# Tuning a minibinder against a Legionella nudix protein

The target is a MutT/nudix family transporter protein from Legionella, possibly a single domain of it: MSTQSAVIVLHDQETDSIVLTKRSAHLNHHPGEICFPGGRWEAQDSSLWFTALRELKEELAIDSTRVQLIDHLQPEITLNNVIIYPWLASIANIKPYAMNKNEVDEVILLPMQEVKKMDNYCSIFLEKNGRSFESCRYIPGNYFVWGATARIMKQLTQNLF

The starting binder has 87 residues: QSRREIKLIVETLAEILFFQFFPSGEDDDDVDVVYNSAIRALPKIGGVDLEALRRILERLRAAVRDENATVEEARALLEEFKEILNQ

Predicted starting complex, target first:
């Protein structure tokens, strides 16, 4: 049974940016890694969209009433078989928000103009058991953004909205 | 691929190798897979001390496997790698 997770690809209209978070340095898994707000599906979640909204509220204190769903993106499967369902959404302005310091050390805004450029992604090929796996790295800035997060970002180069 | 892109790829692989200190939630890779990928990419970078970079990658791989090594030691190795790579 594959583990299901949802993330929200949140477009902040005020700054024309997508919203990422830097994971708390105190977390047991991937501390300091940059990712979209999100998390694992839980039994009380009525949908994976609800999962994304619940995690957004837990991490940044942003109420779902401020968020407009736009579309879904293609699922991405991690090398450890976690399926991540990305939801494209918008918000007029992410401010006010409040980081949950147990989970988030930093909110990072990446300009949509740069995120939508195919040339801002560099392919990374890994070989495991004779099979090649393609992942990528987001090039601009001083942010370590790669893997499933960068692959989801790269889908935005397809001019989805 | 430009020299800058190759440096970014190598730097990214070193960072991924460092993150093997932590149980993975999303993109969990075998330490040797990441290490070998970085080693194969190193010769493509001109103008850097390739032997120093290779030795740091080996030390980082060893530290990831050593239950007595600390995150702080591994981070220092990664930072040294980045300094040499970007000179």
């Amino acid at each position: 049974m594959s583990t299901q997770s949802a993330v929200i690809v949140l477009h902040d209209q005020e700054t024309d940016s997508i919203v990422l978070t830097k994971r708390s340095a105190h977390l047991n898994h991937h501390p300091g890694e940059i990712c979209f707000p999100g998390g694992r599906w839980e039994a009380q979640d009525s949908s994976l969209w609800f999962t994304a909204l619940r995690e957004l509220k837990e991490e940044l204190a942003i109420d779902s009433t401020r968020v407009q769903l736009i579309d879904h993106l293609q699922p991405e499967i991690t090398l450890n078989n976690v399926i991540i369902y990305p939801w494209l959404a918008s918000i007029a302005n992410i401010k006010p928000y409040a980081m949950n310091k147990n989970e988030v050390d930093e909110v990072i805004l990446l300009p949509m103009q740069e995120v939508k450029k195919m040339d801002n992604y560099c392919s990374i090929f890994l070989e495991k058991n004779g099979r090649s796996f393609e992942s990528c790295r987001y090039i601009p800035g001083n942010y370590f953004v790669w893997g499933a997060t960068a692959r989801i970002m790269k889908q935005l180069t397809q001019n989805l909205f | 691929q430009s020299r800058r892109e190759i440096k970014l790829i190598v730097e990214t692989l070193a960072e991924i190798l460092f993150f093997q200190f932590f149980p993975s939630g999303e993109d969990d890779d075998d330490v040797d897979v990441v290490y070998n990928s970085a080693i194969r990419a190193l010769p493509k970078i001109g103008g850097v001390d390739l032997e120093a970079l290779r030795r740091i990658l080996e030390r980082l791989r060893a530290a990831v496997r050593d239950e007595n090594a600390t995150v702080e030691e591994a981070r220092a190795l990664l930072e040294e790698f980045k300094e040499i790579l970007n000179q």

The target site combines strands, notably Cys122 to Lys128, with loops carrying Leu79, Phe144 and Trp146. The binder's first helix lies across a largely hydrophobic patch, while its second reaches the target's Glu127 and Lys128. All structures and binding effects here are computed predictions, and none is an experimental measurement.

Every replacement is in the binder. Each candidate is built from and compared with the current lead, initially the starting design.

## 1. Is L8Q with E26Y predicted to harm binding?

Yes, the pair is deleterious. Leu8, in the first helix, rests against the target's Ile139, while Glu26, in a loop, only grazes the target's Asn80. The candidate cannot be placed reliably. Polar glutamine may suit a greasy contact poorly, but either replacement could be responsible.

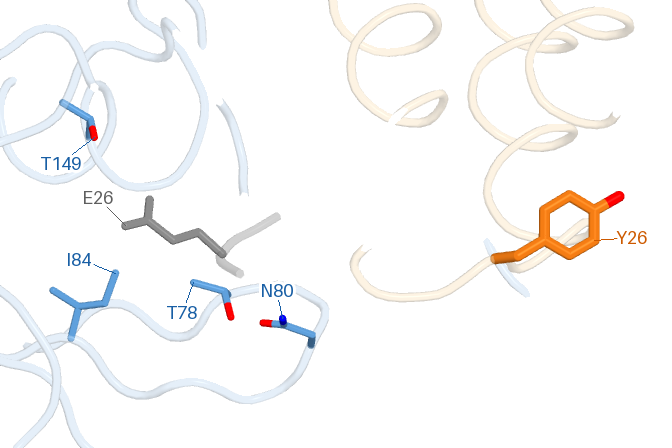
E26Y, laid onto the earlier design's pose near the target's Asn80 and Thr78, with the old side chain gray, the new one orange and target residues blue. Dashes in these pictures mark polar contacts in a single prediction; only those that persist from model to model count as bonds in the text.

## 2. How does predicted binding shift with L8W and D27E?

It shifts sharply downward, and the binding geometry is again uncertain. Tryptophan may be too bulky where leucine meets the target's Ile139. However, the loop residue Asp27, which brushes the target's Leu79, changes too.

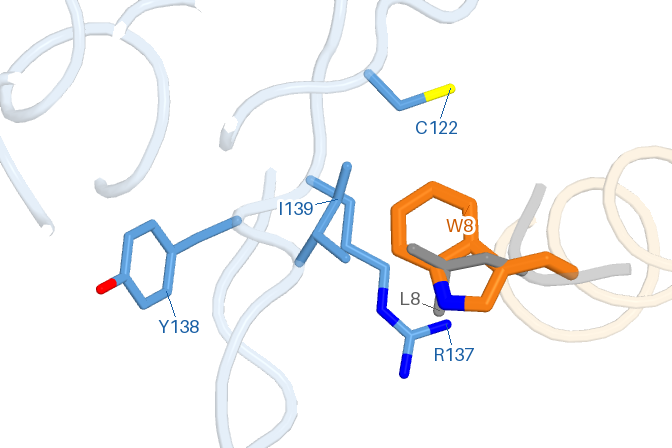
L8W beside the target's Cys122, Arg137 and Ile139.

## 3. Does L13Y make a stronger or weaker predicted binder?

A stronger one. In the first helix, Leu13 hardly reaches the target's Ile124 and Leu126. Tyrosine lies against both and hydrogen-bonds to the backbone of the target's Phe125, so its reach and polar tip probably both help.

The binder also shifts. Its Ile9 gains the target's Ile124, and its Phe19 gains the target's Gly32 and a backbone hydrogen bond with His30. Binder residues Thr12 and Phe22 lose the target's Phe144 and Pro31, respectively. This candidate becomes the current lead.

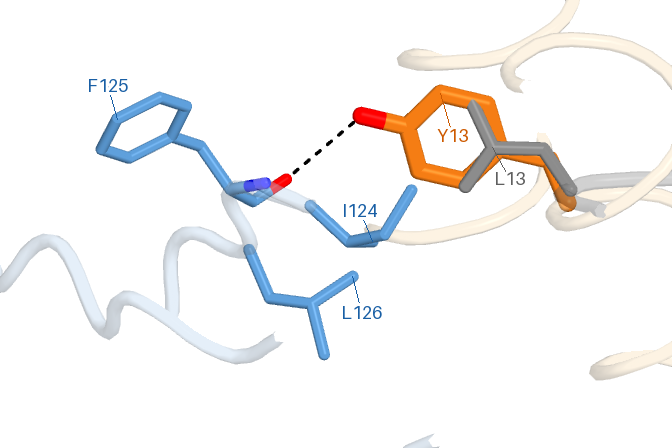
L13Y beside the target's Ile124, Phe125 and Leu126.

## 4. Does E15L increase, decrease or preserve predicted binding?

It decreases it. Glu15, in the first helix, touches the target's Phe144 and forms a salt bridge with its Arg137. Leucine keeps only the ring contact. The binder's Glu11 picks up the arginine, apparently without making up the loss, and its Phe19 loses the target's His30 and Gly32.

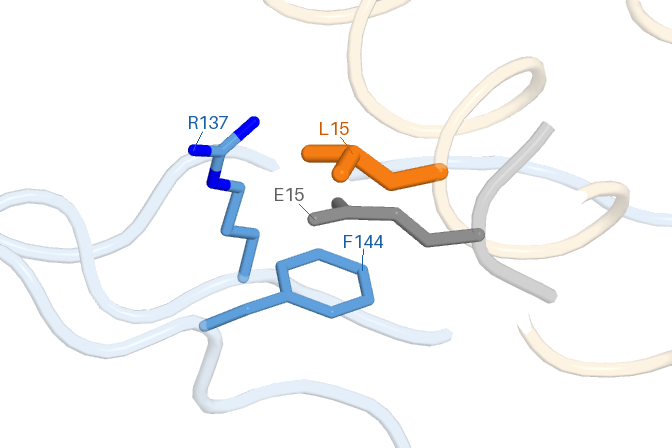
E15L beside the target's Arg137 and Phe144.

## 5. Is I16K worth pursuing for binding?

No, it is predicted to bind far worse. Ile16, in the first helix, sits against the target's Trp146, and with lysine no dependable arrangement emerges. Placing a charge in this hydrophobic patch is the likely cost.

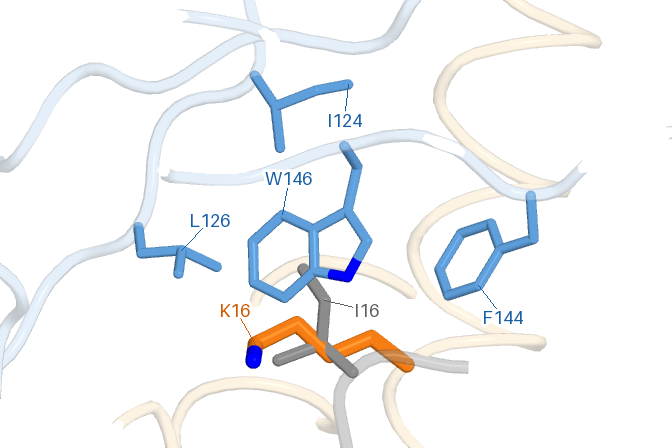
I16K among the target's Ile124, Leu126, Phe144 and Trp146.

## 6. Are E5F and R75I together deleterious in the prediction?

Yes, they are. Phenylalanine at position 5, early in the first helix, keeps glutamate's contact with the target's Cys122. In the fourth helix, isoleucine gives up Arg75's faint touch on the target's Pro31. The binder's Ile9 also loses the target's Ile124. The added hydrophobicity buys no new partner, though neither replacement can be blamed separately.

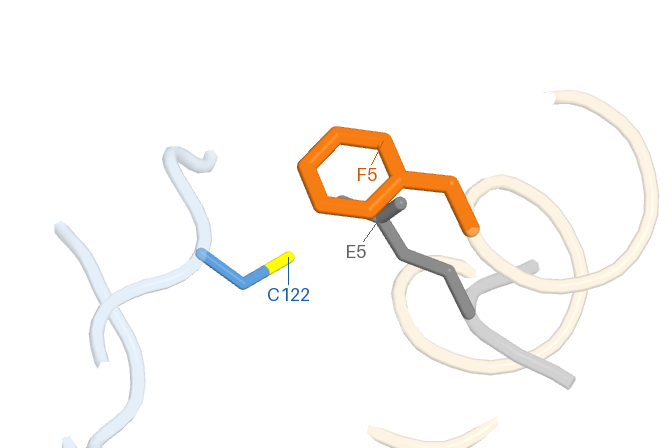
E5F beside the target's Cys122.

## 7. How does Q20V shift predicted binding, if at all?

It barely shifts. Glutamine and valine at this first-helix position both contact the target's His30 and Trp146, suggesting that the amide is dispensable. The current lead keeps Gln20.

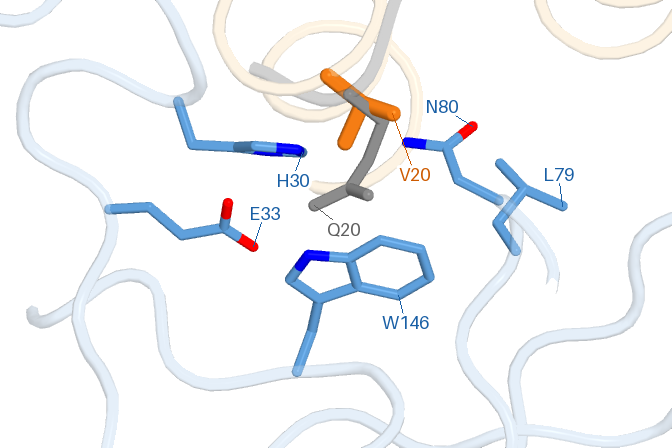
Q20V near the target's His30, Asn80 and Trp146.

## 8. Is the F22R and I84V candidate a stronger or weaker predicted binder?

It is stronger. Phe22, in a loop, has no lasting target contact by now, and arginine only skims the target's His29. Position 84, in the fourth helix, stays off the interface with either residue.

Elsewhere, the binder's Leu8, Thr12 and Asp30 gain the target's Cys122, Phe144 and Leu79, respectively, while Phe19 loses its backbone hydrogen bond. The benefit may be indirect and cannot be assigned to one replacement. Both enter the current lead.

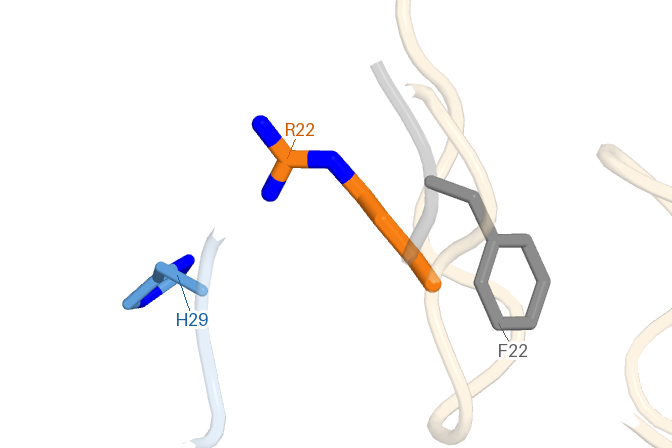
F22R beside the target's His29.

## 9. Does Y13V raise, lower or preserve predicted binding?

It lowers it greatly. Valine loses tyrosine's hold on the target's Ile124 and Leu126, along with the hydrogen bond to the Phe125 backbone. As with the original leucine, a hydrophobic side chain seems insufficient if it cannot span the gap.

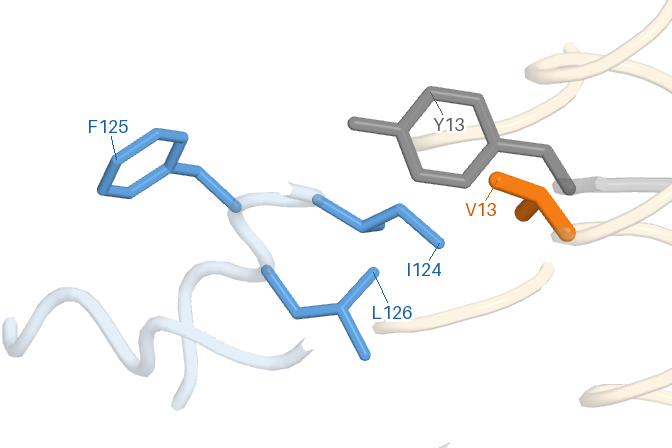
Y13V beside the target's Ile124, Phe125 and Leu126.

## 10. Is T12Y with V33E worth pursuing?

No, predicted binding is much worse, with no trustworthy placement. Thr12, in the first helix, nestles among the target's Ile124, Arg137 and Phe144 and hydrogen-bonds to the arginine. Val33, in the second helix, leans on the target's Lys128. Tyrosine may overcrowd threonine's niche, but the added charge at 33 could also contribute.

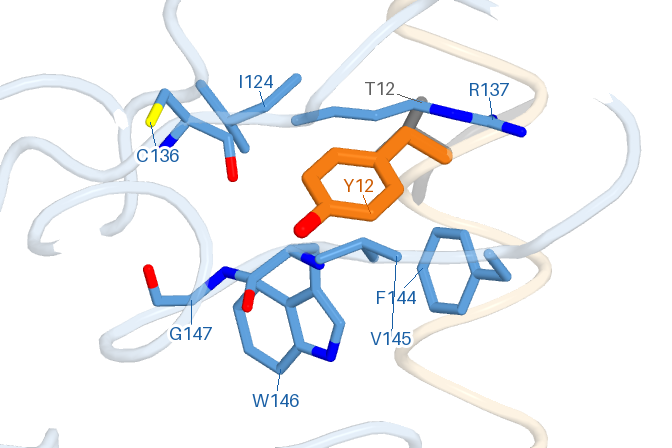
T12Y, laid onto the earlier design's pose, among the target's Ile124, Arg137 and Phe144.

## 11. Is V33K expected to harm binding?

Yes, it is deleterious. Lysine trades valine's contact with the target's Lys128 for one with Glu127, without forming a salt bridge. The binder's Phe19 gains the target's His30, but its Asp30 loses the target's Leu79. A compact, uncharged residue appears to seat the second helix better.

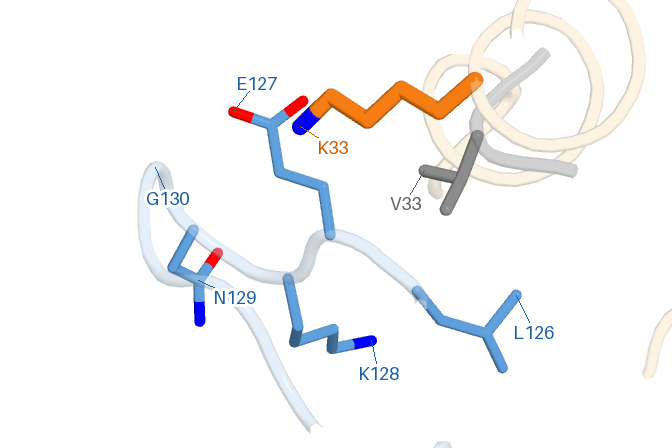
V33K beside the target's Glu127 and Lys128.

## 12. Which way does D30N move predicted binding?

Upward. Asp30, in the second helix, contacts the target's Leu79 and forms a salt bridge with its Lys128. Asparagine keeps Leu79 and hydrogen-bonds to both Lys128 and the target's Asn80. An amide can donate as well as accept hydrogen bonds, which may let it link the target's loop and strand. D30N joins the current lead.

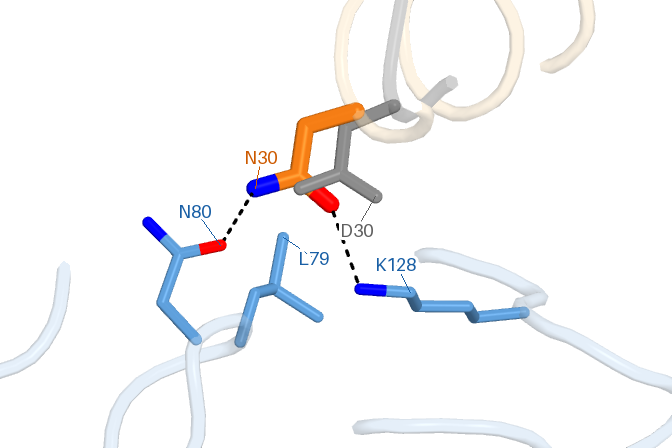
D30N among the target's Leu79, Asn80 and Lys128.

## 13. Do T12V and S37F give a stronger or weaker predicted binder?

A far weaker one, whose position on the target is unresolved. Valine resembles threonine but lacks the hydroxyl for bonding to the target's Arg137. Phenylalanine adds bulk in the second helix, where Ser37 lightly touches the target's Phe125, Leu126 and Glu127. Either could explain the drop.

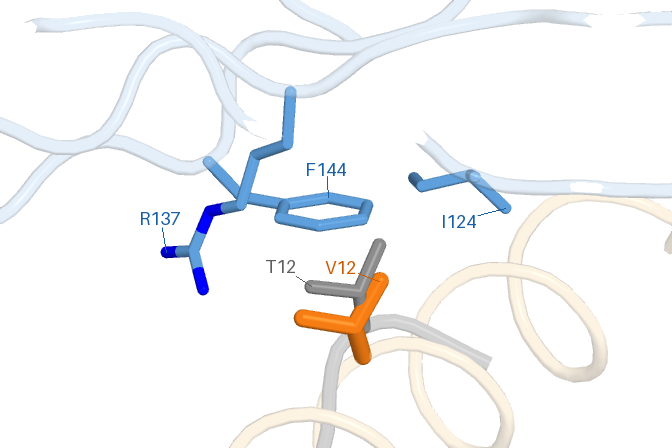
T12V among the target's Ile124, Arg137 and Phe144.

## 14. Is predicted binding increased, decreased or unchanged by F19Q?

It is essentially unchanged. Phe19, in the first helix, covers the target's Gly32, Glu33 and Phe144. Glutamine loses Gly32 but adds a hydrogen bond to the target's Trp146, apparently an even trade. Phe19 stays.

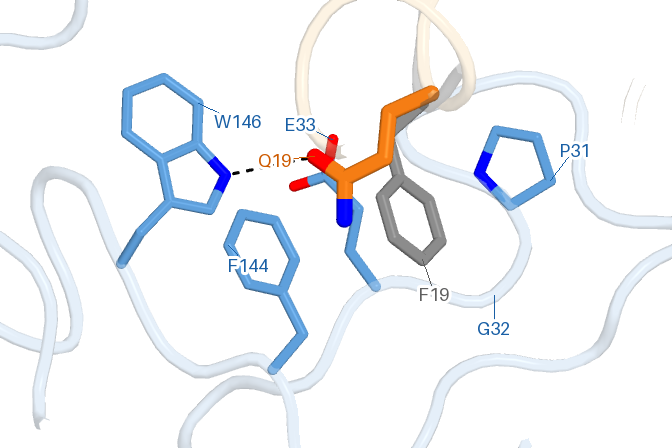
F19Q near the target's Gly32, Glu33, Phe144 and Trp146.

## 15. Is S37L worth pursuing for binding?

No, it binds worse in the prediction. Leucine meets the target's Leu126 more fully than serine does, but the binder's Tyr13 moves from that residue to Ile124. The binder's Ile9 and Val33 also lose the target's Cys122 and Lys128, respectively. The new contact seems to displace existing ones.

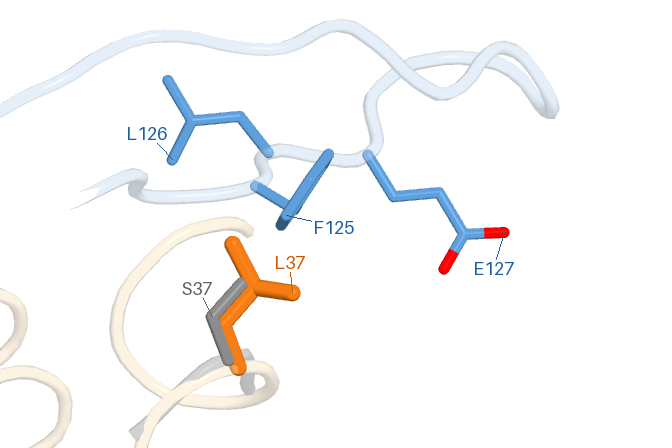
S37L beside the target's Phe125, Leu126 and Glu127.

## 16. Is S37I predicted to be deleterious?

Yes. Isoleucine also settles against the target's Leu126, and although the binder's Phe19 regains its backbone hydrogen bond, its Val33 again loses the target's Lys128. That shared loss suggests that bulk at 37 nudges the second helix out of place.

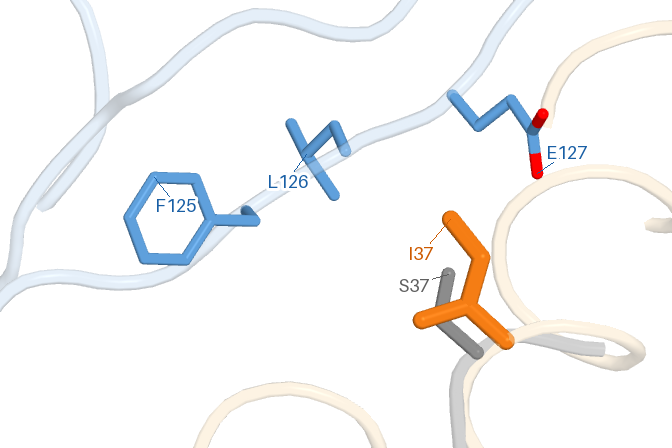
S37I beside the target's Phe125, Leu126 and Glu127.

## 17. Does predicted binding shift with I16V?

Not appreciably. Valine preserves isoleucine's contacts with the target's Phe144 and Trp146, while the target's Ile124 swaps the binder's Ile9 for Tyr13. Given the lysine result, nonpolar character seems to matter more here than exact size. Ile16 remains.

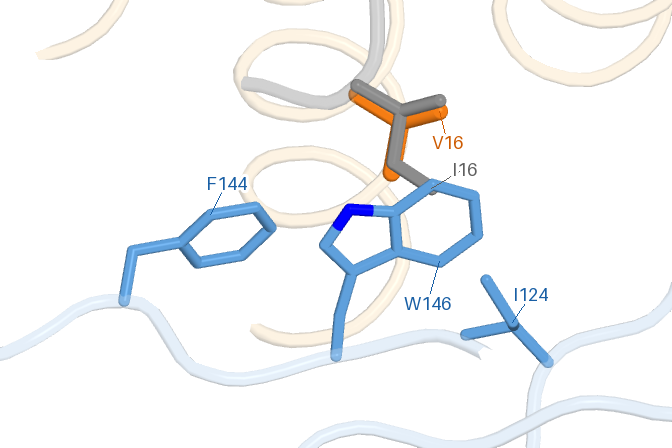
I16V near the target's Ile124, Phe144 and Trp146.

## 18. Does D29E make a stronger or weaker predicted binder?

Neither; the two are about equivalent. Asp29, in the second helix, scarcely reaches the target's Lys128, whereas the longer glutamate lies against it and forms a salt bridge. The contacts don't explain why this brings no gain, and Asp29 is retained.

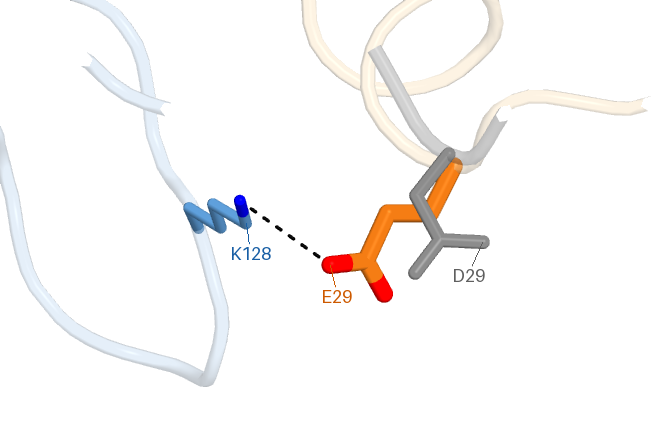
D29E beside the target's Lys128.

## What this target wants from a binder

The best design carries L13Y, F22R, I84V and D30N. It is predicted to bind far better than the start, with a confidently modelled interface: QSRREIKLIVETYAEILFFQFRPSGEDDDNVDVVYNSAIRALPKIGGVDLEALRRILERLRAAVRDENATVEEARALLEEFKEVLNQ

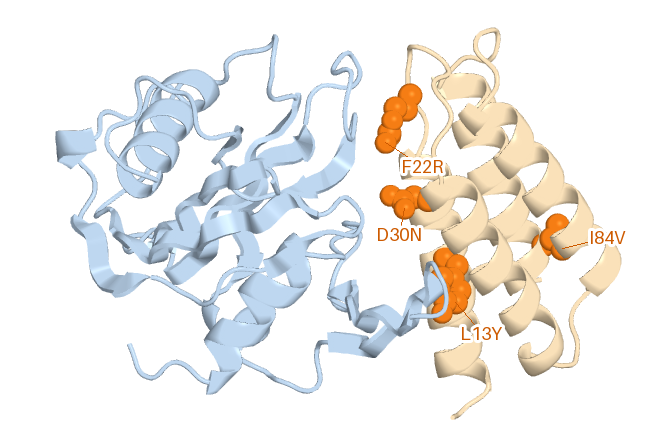
The whole final complex, with the target pale blue, the binder pale orange and side chains that differ from the start as orange spheres.

The predictions favor a first helix that lays Leu8, Ile9 and Ile16 across the target's hydrophobic patch, from Cys122 and Ile139 to Trp146. Binder position 13 does best with tyrosine, which reaches the target's Leu126 and Phe125 backbone. Position 15 prefers glutamate to leucine near the target's Arg137. Thr12 bonds to that arginine and, like Leu8, looks worth keeping, although both are only replaced alongside other changes. There is latitude for valine at 16 or 20 and glutamine at 19.

On the second helix, the predictions favor asparagine at 30 to link the target's Asn80 and Lys128, compact valine at 33 and small serine at 37. The binder's Arg40 adds a salt bridge to the target's Glu127, though its value is untested.

The changes to avoid, by these predictions, are a short side chain at 13, lysine at 16 or 33, and hydrophobic bulk at 37.